# Designing a nanobody against a Microbacterium stress response protein

The target is an Asp23/Gls24 family envelope stress response protein from Microbacterium, or possibly one domain of it.

Target sequence: MDAASLPGTVTIAARAYQRIAQAVLAEELRVPPREVRARVRDERGALGLELESGIPDDDASVAIRATDARARTAERTAELTGARVANARLRITHLVSTPHRRLS

The binder is a 125-residue nanobody, numbered sequentially along its chain rather than by an antibody scheme.

Starting sequence: QVQLVESGGGLVQTGGSLRLSCAASGRTIKGYTMGWFRQAPGKEREFVSSILWDDEITFYANSVKGRFTISRDNAKNTVYLQMNSLKAEDTAVYYCAALTNTLGDPRNPSNYDYWGQGTQVTVSS

Here is the predicted structure of the unmutated complex.
Amino acid sequence: MDAASLPGTVTIAARAYQRIAQAVLAEELRVPPREVRARVRDERGALGLELESGIPDDDASVAIRATDARARTAERTAELTGARVANARLRITHLVSTPHRRLS
Amino acid sequence: QVQLVESGGGLVQTGGSLRLSCAASGRTIKGYTMGWFRQAPGKEREFVSSILWDDEITFYANSVKGRFTISRDNAKNTVYLQMNSLKAEDTAVYYCAALTNTLGDPRNPSNYDYWGQGTQVTVSS
């Protein structure tokens, strides 16, 4: 099913970067990956990250948590990909409740 | 000492758009967290959106997710709220506010130090 040699190899790399950034931010904010959307842009040969996520509603300072999560996501994405990350912007769009057990 | 003046409110039909502006004077708002709040008649003032001091982090109430966008132009000392896909429930007086203590929760109106006088937004069917 997998075709290795396609004209879209640059597209494959971008999708991989987006999945890495999504996973890292989800870990840093402690939300399921489905609560995170990540897009990458070319910034003069570096990555620009455009991030959207929910954030857990807890007693910690949300401003500090969001600031730390953005910074660590940019740092860890660069480490994991080997690409330079020039900037990252984060939109917090909702509060994420702790998942509840479903009725069986 | 910061004075905040909102503008851009008005009457608009459901599905329409408005852009609110908040012009600041007295001090630069660069480095401050800025927020938009709204209050409908008979309700408490509620959080709409905020942009943190670094312009890299923004917060939105769930009710405006995907429809509203906050931005800042530091050269003009102005904050904007672009409101798209407006609904009747968005009818309220909209207030701009500035938060100088960046450790405070940007969604909590009690943390904000300076407030504008408000601009009315009315969404009709």

The site on the target comprises a helix face (V62, A63, I64, A66, T67, R70), a strand (A88 to I92) and the following loop (T93 to L95). The binder meets it through CDR2, the adjoining framework and CDR3. All structures and outcomes here are computed predictions, plausible but never verified by experiment.

Each variant is made from the current lead, the best design so far, and compared with it.

## Variant 1: position 58

True or false: T to V at position 58 strengthens predicted binding.

Result: False; predicted binding gets much weaker. In CDR2, T58 forms backbone hydrogen bonds with target L90 and I92, but with valine the model cannot place the binder reliably. Valine keeps the backbone groups and a similar shape, so the missing hydroxyl may matter in a way these contacts do not reveal.

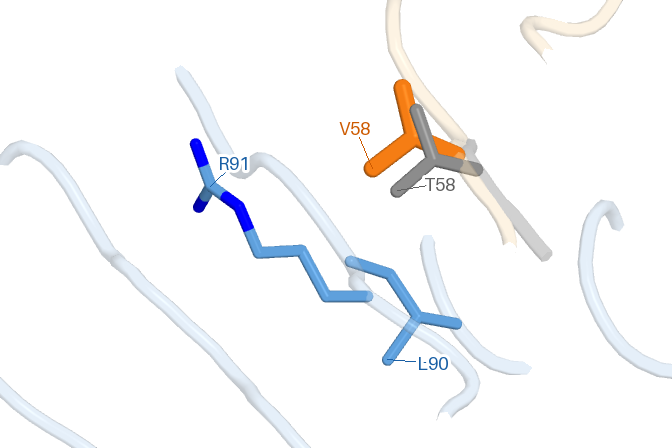
T to V at position 58 near target L90 and R91, with the old side chain gray, the new one orange and target residues blue. Dashes in these pictures mark polar contacts in a single prediction; the text follows the consensus of the predictions, so the two can differ.

## Variant 2: positions 57 and 59

Could you say whether I to F at position 57, with F to L at position 59, is favourable?

Result: No, the pair is predicted to be strongly unfavourable. In CDR2, I57 rests against target A66, T67 and R70, while F59 covers V62, A66 and I92. The variant has no dependable binding arrangement. Crowding at 57 or lost coverage at 59 could be responsible.

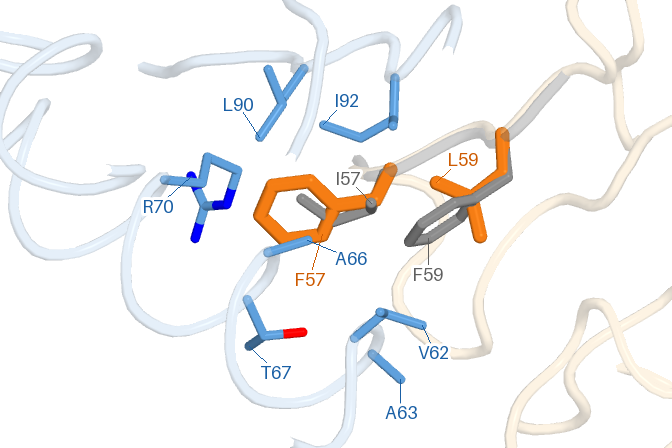
I to F at position 57 and F to L at position 59, overlaid on the lead's pose, near target V62, A66, R70 and I92.

## Variant 3: position 103

Does L to F at position 103 leave binding intact?

Result: Yes, predicted binding is essentially untouched. Both side chains at this CDR3 position meet target I64, and binder D105 gains contact with target V62. Extra hydrophobic bulk seems to buy nothing here, and the lead stays as it is.

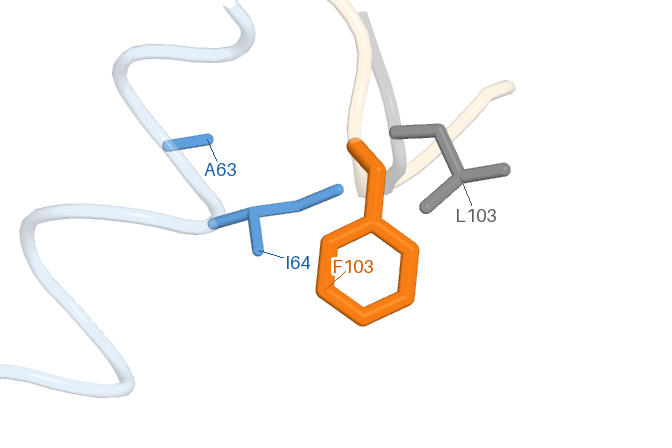
L to F at position 103 beside target A63 and I64.

## Variant 4: position 105

True or false: D to S at position 105 improves the computed interaction.

Result: False; it becomes far weaker. D105 in CDR3 only grazes target V62, yet serine leaves the binder's placement uncertain. So light a contact does not explain the loss; perhaps aspartate helps shape the loop.

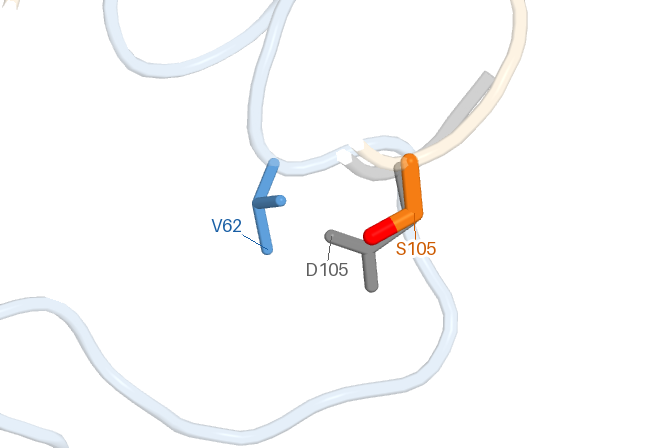
D to S at position 105, overlaid on the lead's pose, near target V62.

## Variant 5: position 59

Would you call F to Y at position 59 a favourable replacement?

Result: No, the prediction is very unfavourable. F59 lies among target V62, A66 and I92, all nonpolar, and tyrosine yields no trustworthy complex. Its hydroxyl may lack both room and a hydrogen-bonding partner there.

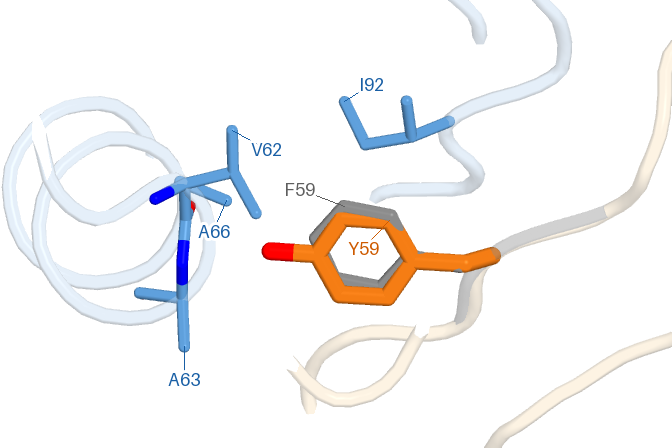
F to Y at position 59, overlaid on the lead's pose, among target V62, A63, A66 and I92.

## Variant 6: position 59

Does binding survive F to W at position 59?

Result: No, modelled binding is severely impaired. Phenylalanine's fit against target V62, A66 and I92 gives way to an unresolved arrangement. Tryptophan is also aromatic, but its double ring is probably too large for this space.

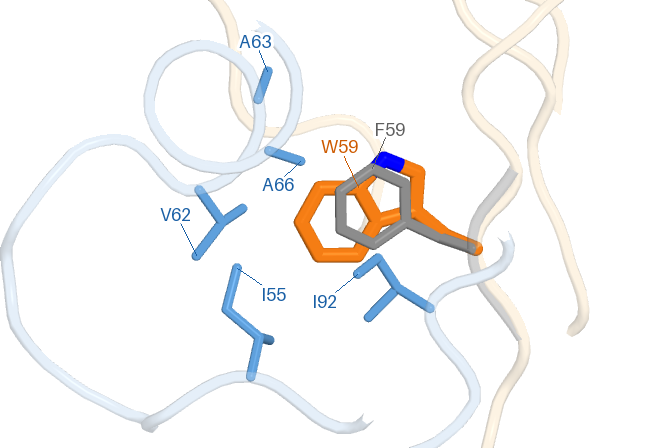
F to W at position 59, overlaid on the lead's pose, among target I55, V62, A63, A66 and I92.

## Variant 7: position 52

True or false: L to T at position 52 tightens predicted binding.

Result: False; predicted binding weakens greatly. L52 in CDR2 leans on target A63, and with threonine the model finds no convincing fit. A shorter, more polar side chain may cover alanine's methyl group poorly.

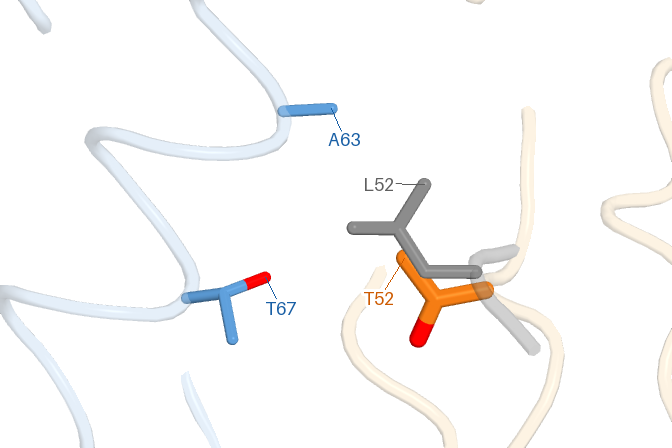
L to T at position 52, overlaid on the lead's pose, near target A63 and T67.

## Variant 8: position 106

Is P to L at position 106 favourable for binding?

Result: No, it is predicted to be highly unfavourable. P106 in CDR3 sits against target A63, whereas the leucine variant cannot be positioned with confidence. Leucine is nonpolar too, but lacks the backbone restraint that may hold this loop in shape.

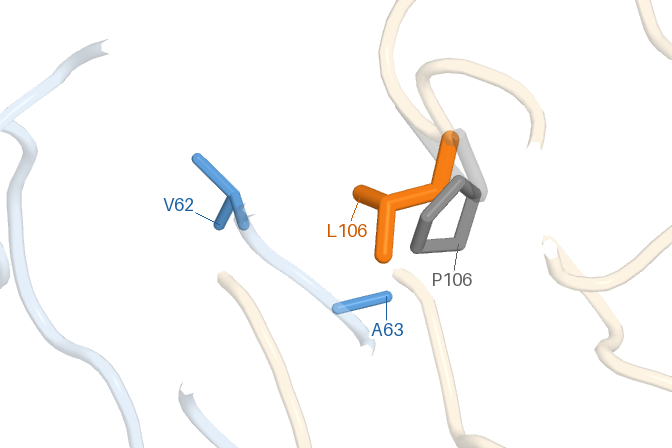
P to L at position 106 beside target V62 and A63.

## Variant 9: positions 57 and 104

Do I to V at position 57 and G to A at position 104 leave binding intact?

Result: Yes, and they greatly improve predicted binding. The smaller V57 keeps contact with target R70 but gives up A66 and T67. In CDR3, A104 only brushes target A63, as glycine does, while binder D105 settles against target V62.

Valine may ease crowding at the helix, and alanine may stiffen the loop, but neither is tested alone. Both carry forward in the new lead.

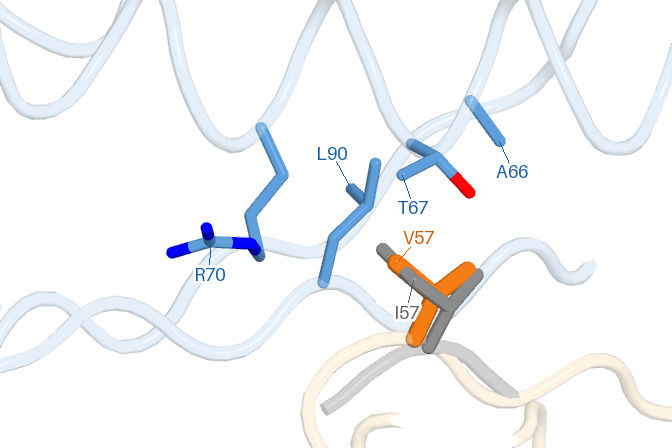
I to V at position 57 near target A66, T67, R70 and L90.

## Variant 10: positions 52 and 56

True or false: L to F at position 52, with E to R at position 56, strengthens predicted binding.

Result: False; it is essentially unchanged. L52 only skims target A63 and T67 in the current lead, while F52 rests on A63. In CDR2, R56 keeps glutamate's contact with target R70 and its backbone hydrogen bond to L90, but brings positive charges together.

Binder F59 trades target A66 for I55, and D105 loses target V62. Binder N62 gains a hydrogen bond to the target's L95 backbone, and K65 reaches target H94. Gains and losses may cancel, and neither replacement is kept.

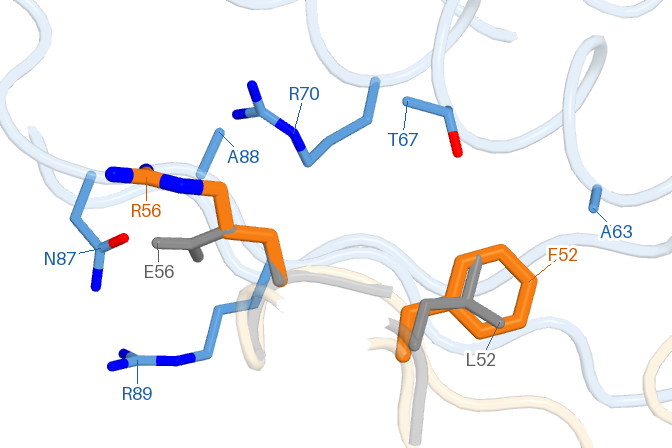
L to F at position 52 and E to R at position 56 near target A63, T67, R70 and R89.

## Variant 11: position 56

Could you say whether E to D at position 56 is favourable?

Result: Yes, the prediction is favourable. Aspartate preserves the contact with target R70 and the backbone hydrogen bond to L90, so contacts alone do not explain the gain. A shorter acid may sit beside arginine with less flexibility to lose. D56 joins the current lead.

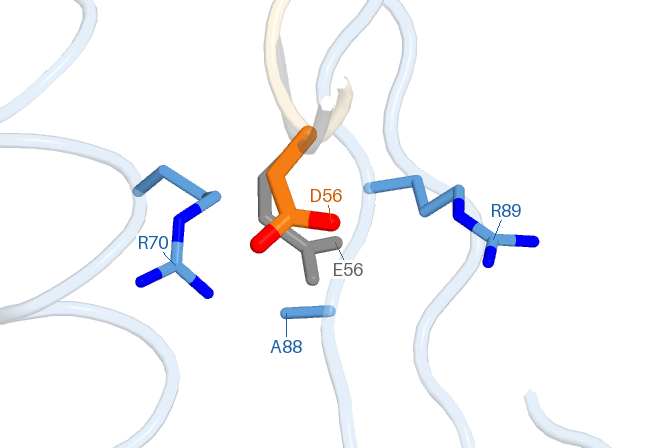
E to D at position 56 near target R70, A88 and R89.

## Variant 12: positions 59 and 105

Does binding withstand F to L at position 59 together with D to E at position 105?

Result: No, computed binding is badly impaired. L59 retains target V62 and I92 but loses A66. E105 hydrogen-bonds to the backbone of target V62, replacing aspartate's packing contact.

Binder R107 gains a salt bridge with target D57, while binder N62 bonds to the target's L95 backbone and K65 meets target H94. These additions apparently cannot compensate, though either replacement could cause the loss.

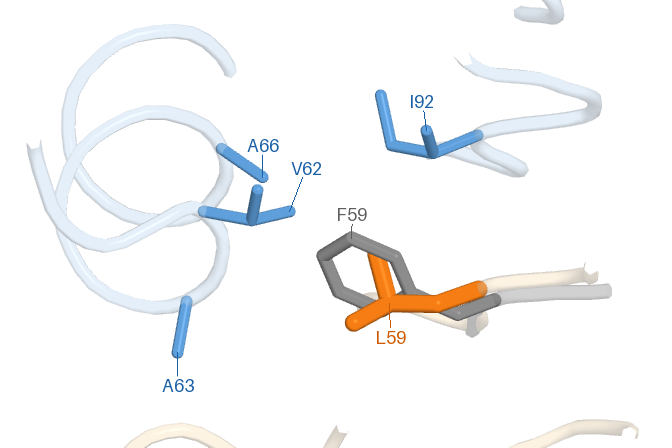
F to L at position 59 among target V62, A63, A66 and I92.

## Variant 13: position 28

True or false: T to S at position 28 improves modelled binding.

Result: False; it gets far weaker. T28 in CDR1 has no consistent contact with the target, yet the serine variant has no reliable placement. The contacts offer no explanation.

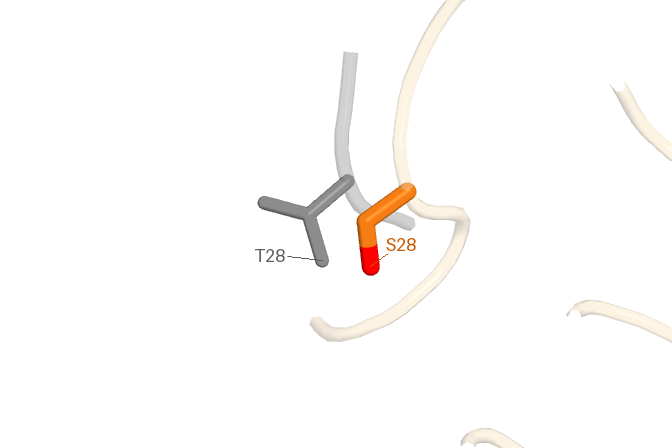
T to S at position 28, with no target residue near enough to draw.

## Variant 14: position 103

Would L to D at position 103 be a favourable replacement?

Result: Yes, it is predicted to be favourable. Aspartate touches target I64, as leucine does. An acid is an unexpected neighbour for isoleucine, but this position may be partly exposed to water, which would suit a small polar group. D103 enters the current lead.

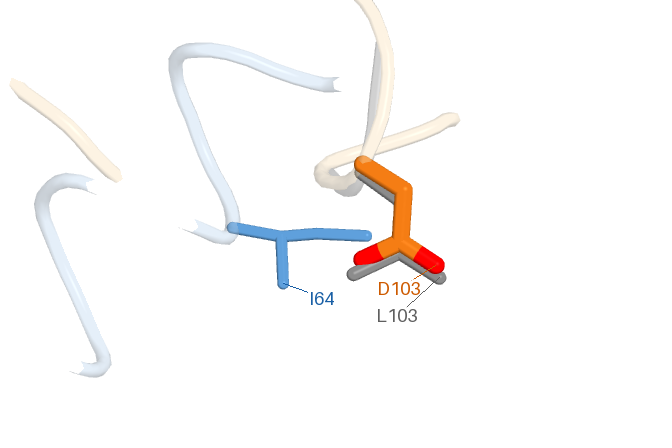
L to D at position 103 beside target I64.

## Variant 15: position 105

Does D to F at position 105 leave binding intact?

Result: No, it sharply impairs predicted binding. D105 lies against target V62, and although phenylalanine might suit that neighbour, no credible complex emerges. With serine also faring poorly, the loop may need aspartate's particular size and charge.

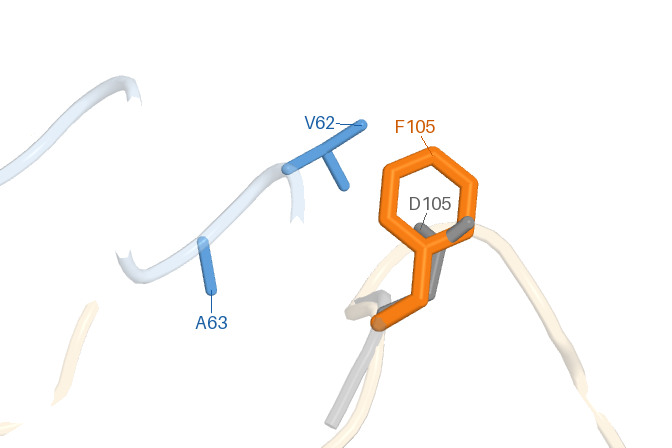
D to F at position 105, overlaid on the lead's pose, near target V62 and A63.

## Variant 16: position 103

True or false: D to N at position 103 strengthens predicted binding.

Result: False; it is essentially unchanged. Asparagine keeps the contact with target I64, suggesting that small size and polarity matter more here than negative charge. The current lead retains D103.

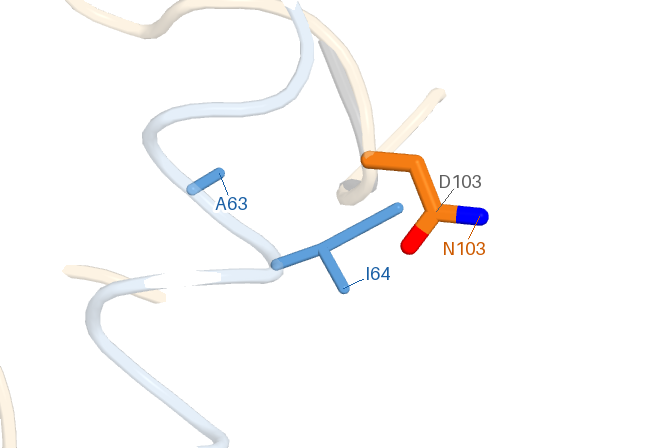
D to N at position 103 beside target A63 and I64.

## The final design

The best design comes from variant 14 and carries E to D at position 56, I to V at position 57, L to D at position 103 and G to A at position 104. Its predicted binding is far better than the start's, and its interface is modelled with confidence.

Final sequence: QVQLVESGGGLVQTGGSLRLSCAASGRTIKGYTMGWFRQAPGKEREFVSSILWDDDVTFYANSVKGRFTISRDNAKNTVYLQMNSLKAEDTAVYYCAALTNTDADPRNPSNYDYWGQGTQVTVSS

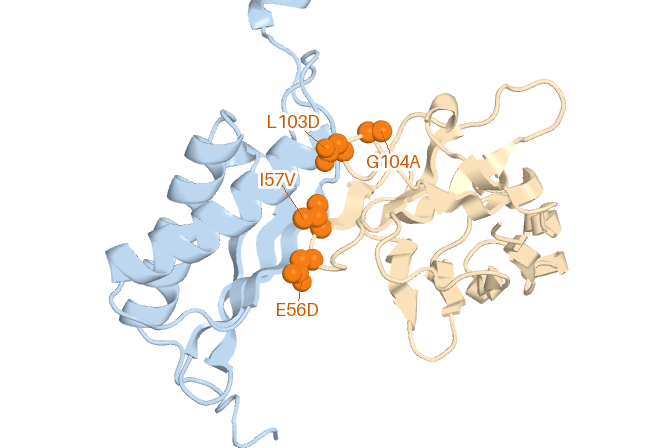
The final complex, with the target pale blue, the binder pale orange and side chains that differ from the start as orange spheres.

## What does this target want from a binder?

The predictions favor backbone pairing along the target's strand: binder D56 with L90, T58 with L90 and I92, and Y60 with I92. In the framework, Y60 also lies against target R91 and T93, N62 against H94, and K65 against T93, though none of these binder residues is varied.

Along the helix, they favor phenylalanine at binder position 59, covering target V62, A66 and I92, and a sizeable nonpolar residue at 52, against A63. Beside target R70, they favor a short acid at 56 and valine at 57, which also reaches A66 in the final model; that valine is supported only together with alanine at 104. In CDR3, they favor a small polar residue at 103 beside target I64, aspartate at 105 and proline at 106, with D105 and the untested R107 meeting target V62.

They argue against larger rings at binder position 59, threonine at 52, and replacing D105 or P106. Even conservative replacements of T58 and T28 are predicted to be costly, so neither chemical similarity nor distance from the target makes a replacement safe.